Holding a strand face that is both greasy and charged: a nanobody against a Campylobacter transporter protein

How do you grip a surface that asks for two opposite things at once? The patch we looked at is built mostly from strands. Greasy side chains sit there beside lysines, a glutamate and a histidine, and the strands also expose backbone that can hydrogen bond. A binder has to cover the greasy parts without leaving the charges unpaired.

The target was the molybdenum ABC transporter ATP-binding protein from an unclassified Campylobacter, possibly just one domain of it. Proteins of this family use ATP to power transport across membranes.

Target sequence: MNVLAGKILSFHHKDEIFLVKVELERGEIFNVLMLDFPSLHAKLNSNIELLFKEDELILSSKEVLLGVENKLSLEIQSFTKGAILSQVFFKDNLSALLSNEAFELLNLAPSQKIFGYIKPSDIMLKV

The binder was a nanobody, numbered here simply by position along the chain.

Starting nanobody: QVQLQESGGGLVQPGGSLRLSCAASGTNAELFDVGWYRQAPGKERELVASITSDDTTNYAESVEGRFTISRDNVKNTLYLQMNSLKPEDTAMYYCRDFNRLSWGQGTQVTVSS

Co-folded model of the target and the binder:
Amino acid sequence: MNVLAGKILSFHHKDEIFLVKVELERGEIFNVLMLDFPSLHAKLNSNIELLFKEDELILSSKEVLLGVENKLSLEIQSFTKGAILSQVFFKDNLSALLSNEAFELLNLAPSQKIFGYIKPSDIMLKV
Amino acid sequence: QVQLQESGGGLVQPGGSLRLSCAASGTNAELFDVGWYRQAPGKERELVASITSDDTTNYAESVEGRFTISRDNVKNTLYLQMNSLKPEDTAMYYCRDFNRLSWGQGTQVTVSS
Repeated sequence: MNVLAGKILSFHHKDEIFLVKVELERGEIFNVLMLDFPSLHAKLNSNIELLFKEDELILSSKEVLLGVENKLSLEIQSFTKGAILSQVFFKDNLSALLSNEAFELLNLAPSQKIFGYIKPSDIMLKV
Repeated sequence: QVQLQESGGGLVQPGGSLRLSCAASGTNAELFDVGWYRQAPGKERELVASITSDDTTNYAESVEGRFTISRDNVKNTLYLQMNSLKPEDTAMYYCRDFNRLSWGQGTQVTVSS
């Protein structure tokens, strides 16, 4: 489970769906789509955590235009190769989980700077 | 590609009012998701009000009911109407565009008797 700290910048909704804009302590601004935002009792400037799974972090060796607006600039520290899955470790205690085939396609190296993308709907908020 | 310039700060007595402006210029100067921050001496910069592209407003608890954020899409200008000012509102005020990560230069607001 990846964890990023941030603060609420804005939120609005249509029906039960909330779009929450969060500024990360790292400096990036993320969107989060969620149904149960009011149950958090969070306000503007509330300190929150963003949680997402390692296999929900989409890696690209180059900056690309995707239909995913949440982007991280990442620096590789290390990686481990398992029987089926490979794990890539980044600065700030972040990691990604990939199939071995996908990992080989990226041709990664330690200290390399790459990009990670996360869908707004794959993020959970926690106070 | 977007430049922000704040104005309207000044010295005011407790209970007074000020209206801050933030003019956007440059290519594609249209404002969508924007907000006002403030930074008091020795404190962290804090967001006090935000407005989304669909005109939904949100306020920090400390200013709710006293401050009003608004936007003029023709002039590409963000406003902060500040009423019932208190000494604790003394700070440098900044506007910010959340989509292009742009900041203004700041305008000083000082509330003192």

Every structure and every binding effect in this talk came from computation; none was measured at the bench.

In the starting model, the binder's D33 and R96 formed salt bridges with the target's K21 and E23, and its E61 did the same with K43. The binder's F98 covered L9 and K21. Its S50 and N58 used their side chains to hydrogen bond to the backbone of L9 and F11, while T52, D54 and T56 lay against H12. From the framework, L47 covered L9 and L44, and its backbone hydrogen bonded to N45. This was our first parent.

1. The first mutant combined D33E + T56E + R96H, and it was predicted to bind far more weakly than the parent. D33 had paired with the target's K21, R96 with E23, and T56 had rested on H12. The model gave no reliable placement for the replacements. Losing the full positive charge of R96 opposite E23 may have hurt, but three swaps came together and the blame can't be divided. The parent stayed as it was.

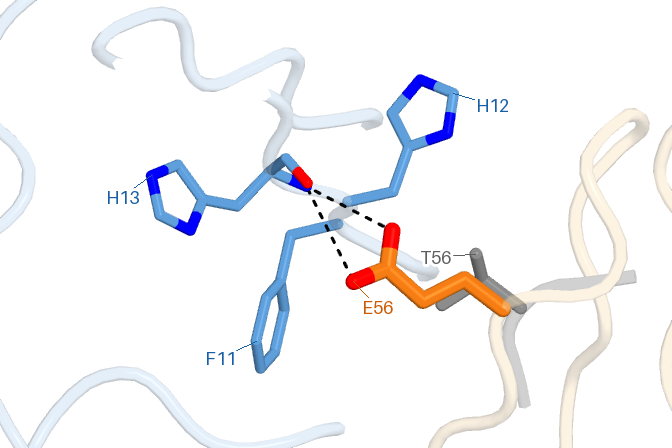
Close-up of T56E near the target's F11, H12 and H13, with the old side chain in gray, the new one in orange and target residues in blue. Throughout, dashed lines are the polar contacts of just the one model drawn; the text counts only contacts that most of the models share.

2. Next came F98A, with a large predicted loss of binding. In the parent, the ring of F98 covered the target's L9 and the greasy part of K21. Alanine is tiny, and the mutant's pose was too uncertain to read new contacts from. The likely reason is simply lost greasy surface over L9. The swap was dropped.

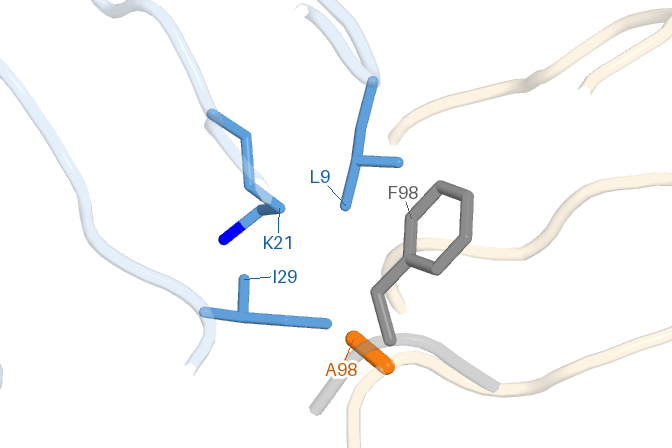
Close-up of F98A, laid onto the earlier design's pose, with the target's L9, K21 and I29.

3. The N99K mutant left the modelled interaction about as strong as before. N99 had only grazed the target's K21, and the new lysine made no lasting contact at all. Two positive charges have no reason to attract, so the lack of a gain is unsurprising, and there was little contact to lose. The parent kept N99.

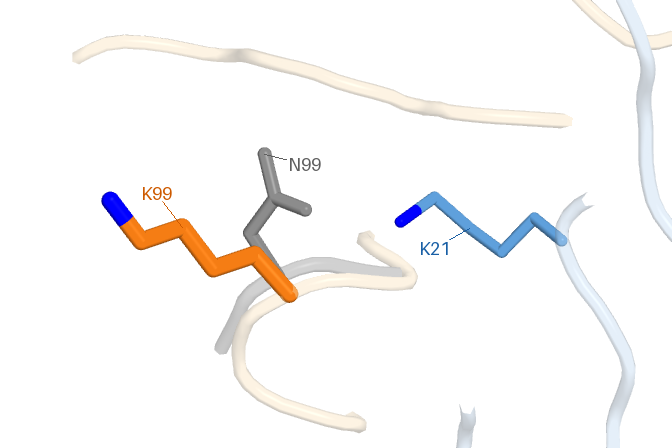
Close-up of N99K beside the target's K21.

4. Then S50L + Y59V + R96K went in together, and the mutant was expected to lose a great deal of affinity. S50 had hydrogen bonded to the backbone of L9, R96 had paired with E23, and Y59 had made only slight contact with L44. None of the new side chains could be placed with confidence. Leucine can't make the hydrogen bond that serine's side chain made, which may be part of the story, but the trio doesn't say how much. None of the three was kept.

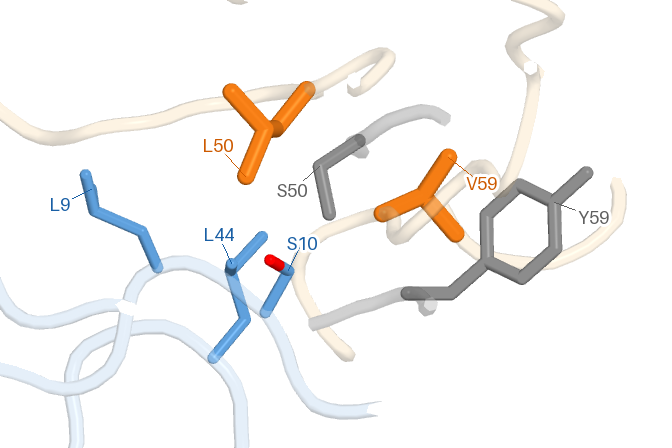
Close-up of S50L and Y59V near the target's L9, S10 and L44.

5. S50N was tested alone, and it too was predicted to diminish binding severely. Asparagine can still hydrogen bond, so polarity by itself wasn't enough to stand in for serine against the backbone of L9. Its larger size may be the trouble, though the uncertain pose leaves that as a guess. S50 remained in the parent.

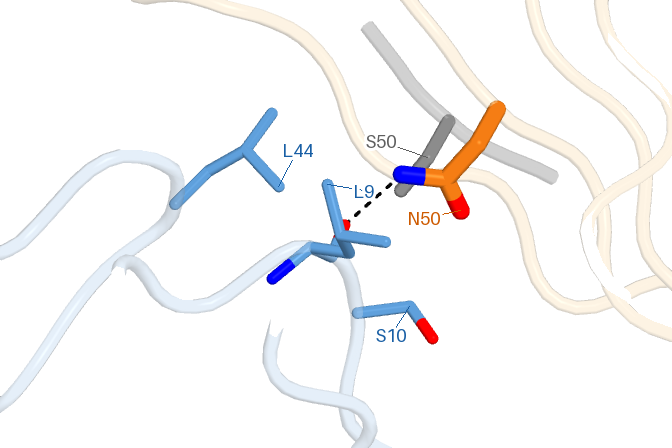
Close-up of S50N near the target's L9, S10 and L44.

6. With D54Q, the modelled interaction got stronger. Both the old aspartate and the new glutamine lay against the target's H12, so the contacts alone don't account for the gain. Glutamine is longer and carries no charge, and one or both of those may suit the histidine better. D54Q was carried forward into a new parent.

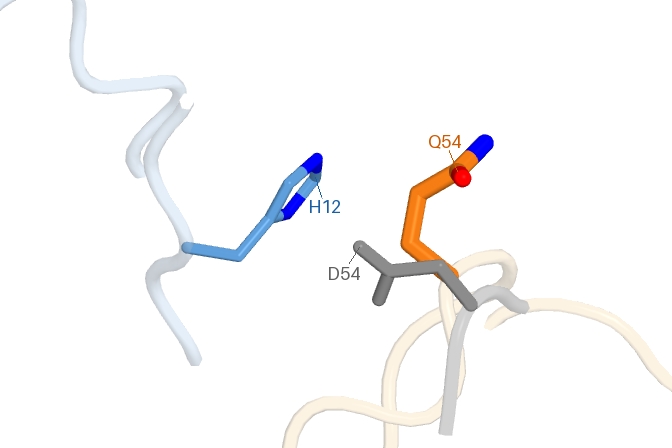
Close-up of D54Q against the target's H12.

7. On that parent, T56S + F98Y + L101Q were made together, and the result was a further predicted gain. S56 still rested on H12, Y98 still covered L9 and K21 but no longer reached I29, and Q101 stayed on I29 as L101 had. Elsewhere, the binder's S50 now also touched S10. The new side chains brought more polarity to a mixed surface, which may have helped, but this mutant can't say which swap mattered. All three joined the parent.

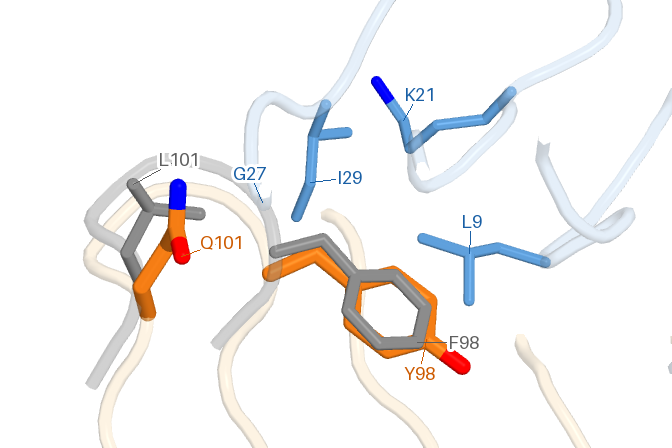
Close-up of F98Y and L101Q near the target's L9, K21, G27 and I29.

8. Y59R made no real difference to predicted binding. Tyrosine and arginine alike only skimmed the target's L44. A greasy leucine offers a positive charge no partner, and with so slight a contact, the choice of side chain seems to matter little. Y59 was retained.

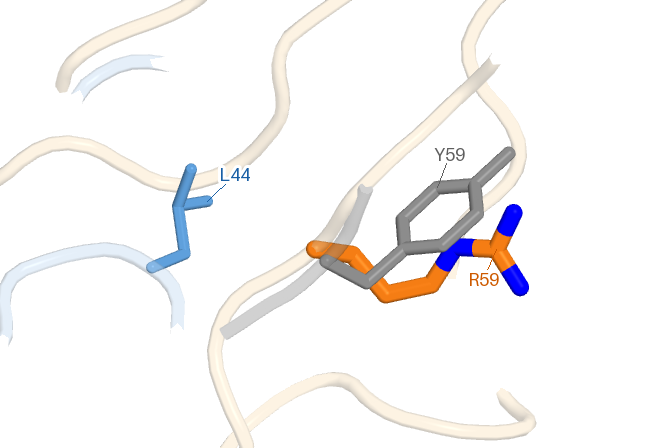
Close-up of Y59R near the target's L44.

9. F32R was expected to reduce affinity markedly. Yet neither side chain held a steady contact with the target, and the only change listed was that S50 no longer touched S10. That is thin evidence for so large a drop. Perhaps the bulky aromatic supports the nanobody's own loop, but the contacts can't show it. F32 stayed.

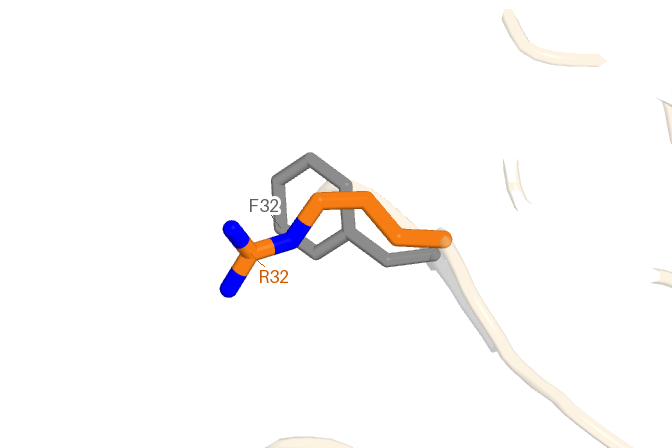
Close-up of F32R, where no target residue is close enough to be drawn.

10. Y98F returned one position to its original residue, and predicted binding hardly moved. The ring still covered L9 and K21. N99 picked up a hydrogen bond to K21, while S50 let go of S10. Since phenylalanine did about as well as tyrosine, the aromatic ring probably matters more here than the hydroxyl. The parent kept Y98.

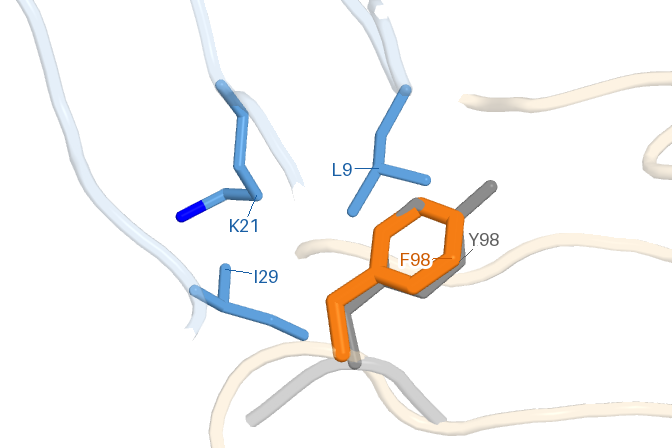
Close-up of Y98F over the target's L9, K21 and I29.

11. At the same position, Y98E brought a steep predicted loss. You might have hoped that a negative charge would pair with K21, but the model found no dependable pose to show it. Glutamate gives up the aromatic ring and puts a charge where L9 had been covered, a poor trade by simple polarity. Y98 was kept again.

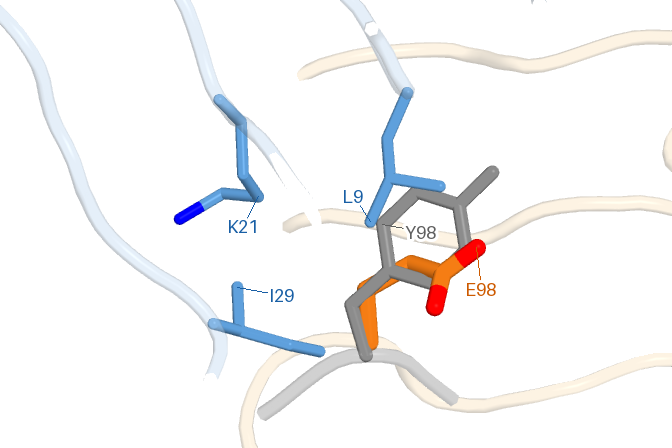
Close-up of Y98E near the target's L9, K21 and I29.

12. The D33Y mutant was also predicted to bind much less well. D33 had both touched K21 and formed a salt bridge with it. Tyrosine has no negative charge to offer that lysine, which is the plainest explanation, although its own placement was unclear. D33 went back in.

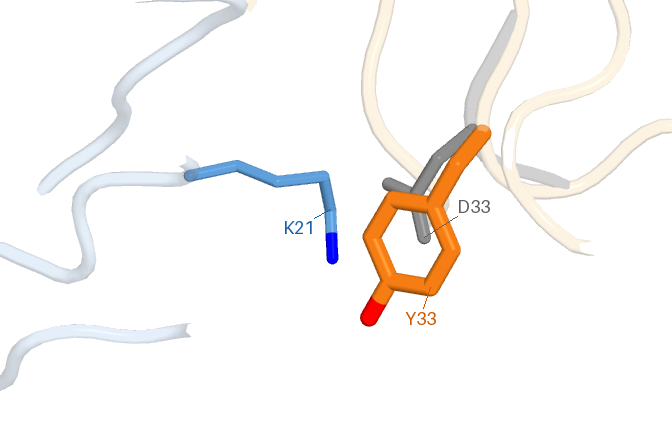
Close-up of D33Y, laid onto the earlier design's pose, with the target's K21.

13. N58F weakened the modelled interaction badly, even though the new ring touched S10, F11 and L44. What went missing was the side chain's hydrogen bond to the backbone of F11. S50 also lost S10, and T52 and S56 both lost H12, while R96 and Y98 gained contact with I29. Phenylalanine can't replace asparagine's hydrogen bond, and the added greasy contact evidently didn't make up for the losses. N58 stayed in the parent.

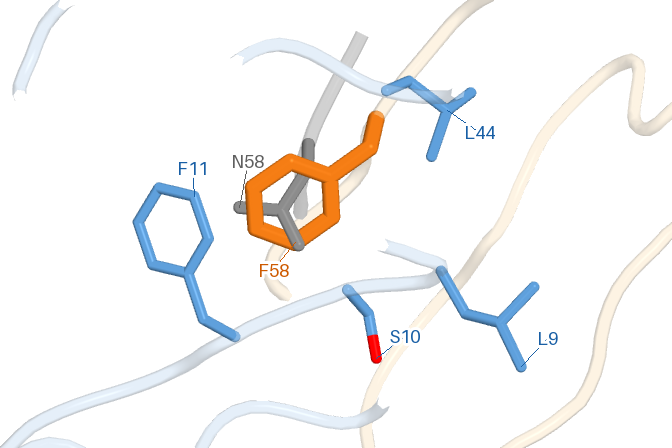
Close-up of N58F near the target's L9, S10, F11 and L44.

14. Q101L undid one of the earlier swaps, and a large drop in binding was predicted. Both side chains lay on the target's I29, and the one listed loss was S50's touch on S10. On greasiness alone, leucine should have suited isoleucine, so the contacts don't explain this result. It does suggest that L101Q was important to the earlier trio. Q101 was retained.

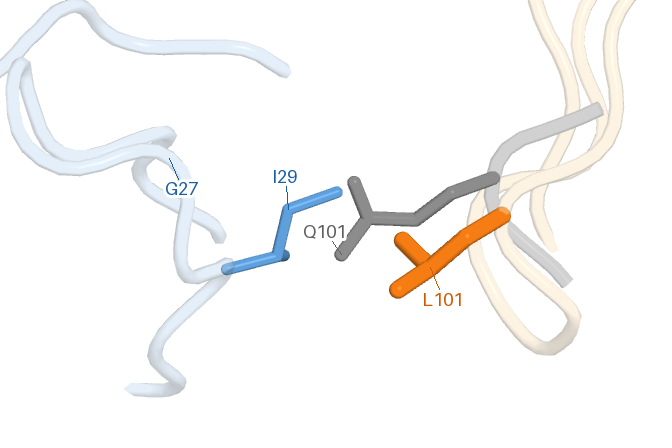
Close-up of Q101L near the target's G27 and I29.

15. Q101W, at the same spot, was predicted to cut binding heavily as well. Tryptophan is greasy and much larger than glutamine, and the model couldn't settle on a trustworthy pose. Its bulk may simply not fit beside I29. Once more the parent kept Q101.

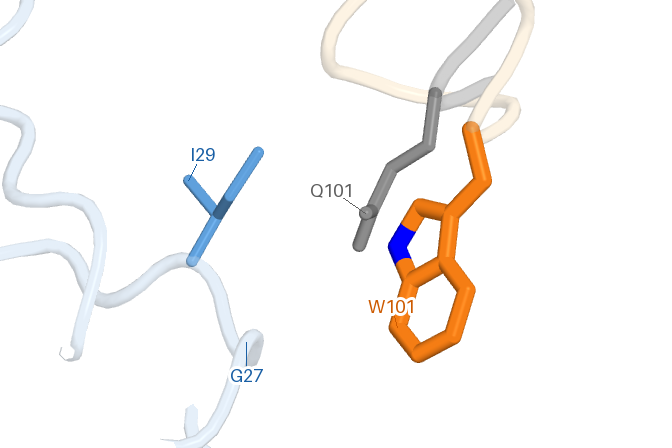
Close-up of Q101W near the target's G27 and I29.

16. V34A was predicted to boost binding. Neither valine nor alanine held a steady contact with the target, so the interface offers no direct reason. The smaller side chain may ease packing within the nanobody, but that is only an inference. V34A was added to the parent.

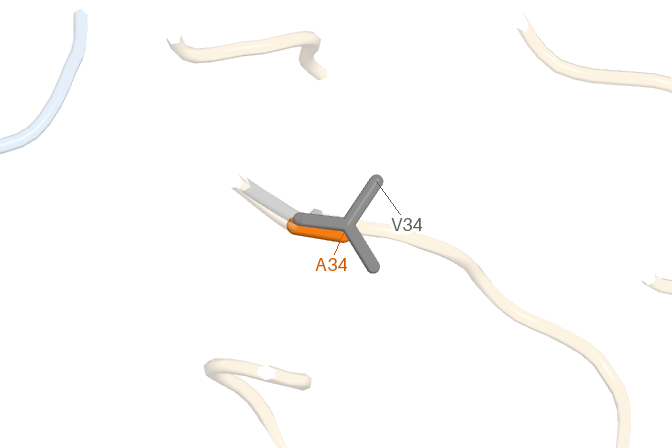
Close-up of V34A, where no target residue is close enough to be drawn.

17. R96F, on this newest parent, came with a severe predicted loss. R96 had formed a salt bridge with the target's E23. Phenylalanine is uncharged and leaves that glutamate without its partner, which probably accounts for much of the drop, though the mutant's pose was uncertain. The swap was rejected.

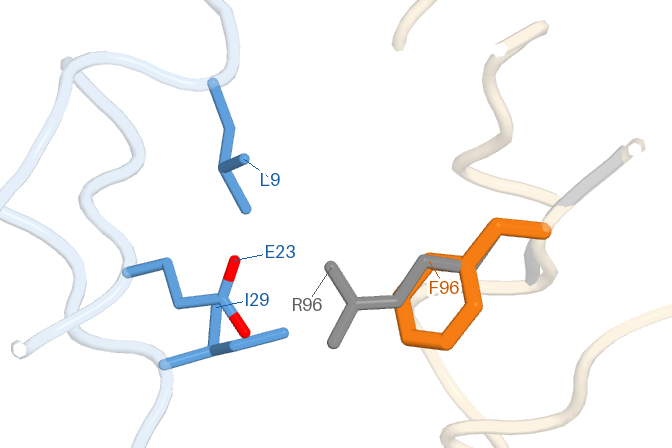
Close-up of R96F, laid onto the earlier design's pose, with the target's L9, E23 and I29.

The overall best was therefore the parent carrying V34A + D54Q + T56S + F98Y + L101Q. It was predicted to bind far better than the starting nanobody, with moderate confidence in its modelled interface.

Final nanobody: QVQLQESGGGLVQPGGSLRLSCAASGTNAELFDAGWYRQAPGKERELVASITSQDSTNYAESVEGRFTISRDNVKNTLYLQMNSLKPEDTAMYYCRDYNRQSWGQGTQVTVSS

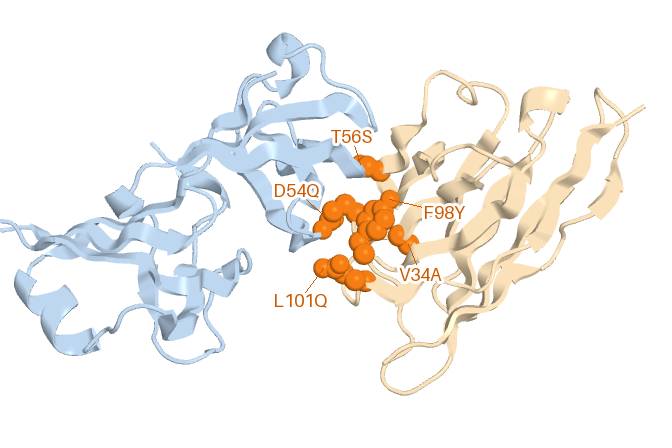
The whole final complex, with the target in pale blue, the binder in pale orange and the side chains that differ from the start as orange spheres.

So what does this target want from a binder? The predictions favor charges matched to its own. Keep an acid at 33 for K21: tyrosine failed there, and glutamate was tried only in company. Keep arginine at 96 for E23: phenylalanine failed alone, while histidine and lysine failed only within groups. E61 faces K43 in the same way, but was never tested.

Over L9 and K21, position 98 needs an aromatic ring. Tyrosine and phenylalanine were about equal; alanine and glutamate were poor. For the strand backbone, keep small, polar S50 and hydrogen-bonding N58, and avoid trading either for bulk. Against H12, glutamine at 54 was favored over aspartate. Serine at 56 came in with two other swaps, so its own share is unknown.

Beside I29, choose glutamine at 101 over leucine or tryptophan, even though the contacts don't tell us why. Positions 59 and 99 tolerated the single swaps tried, so they are poor places to look for large gains. Finally, look behind the interface too: F32 and A34 seemed to matter without steadily touching the target.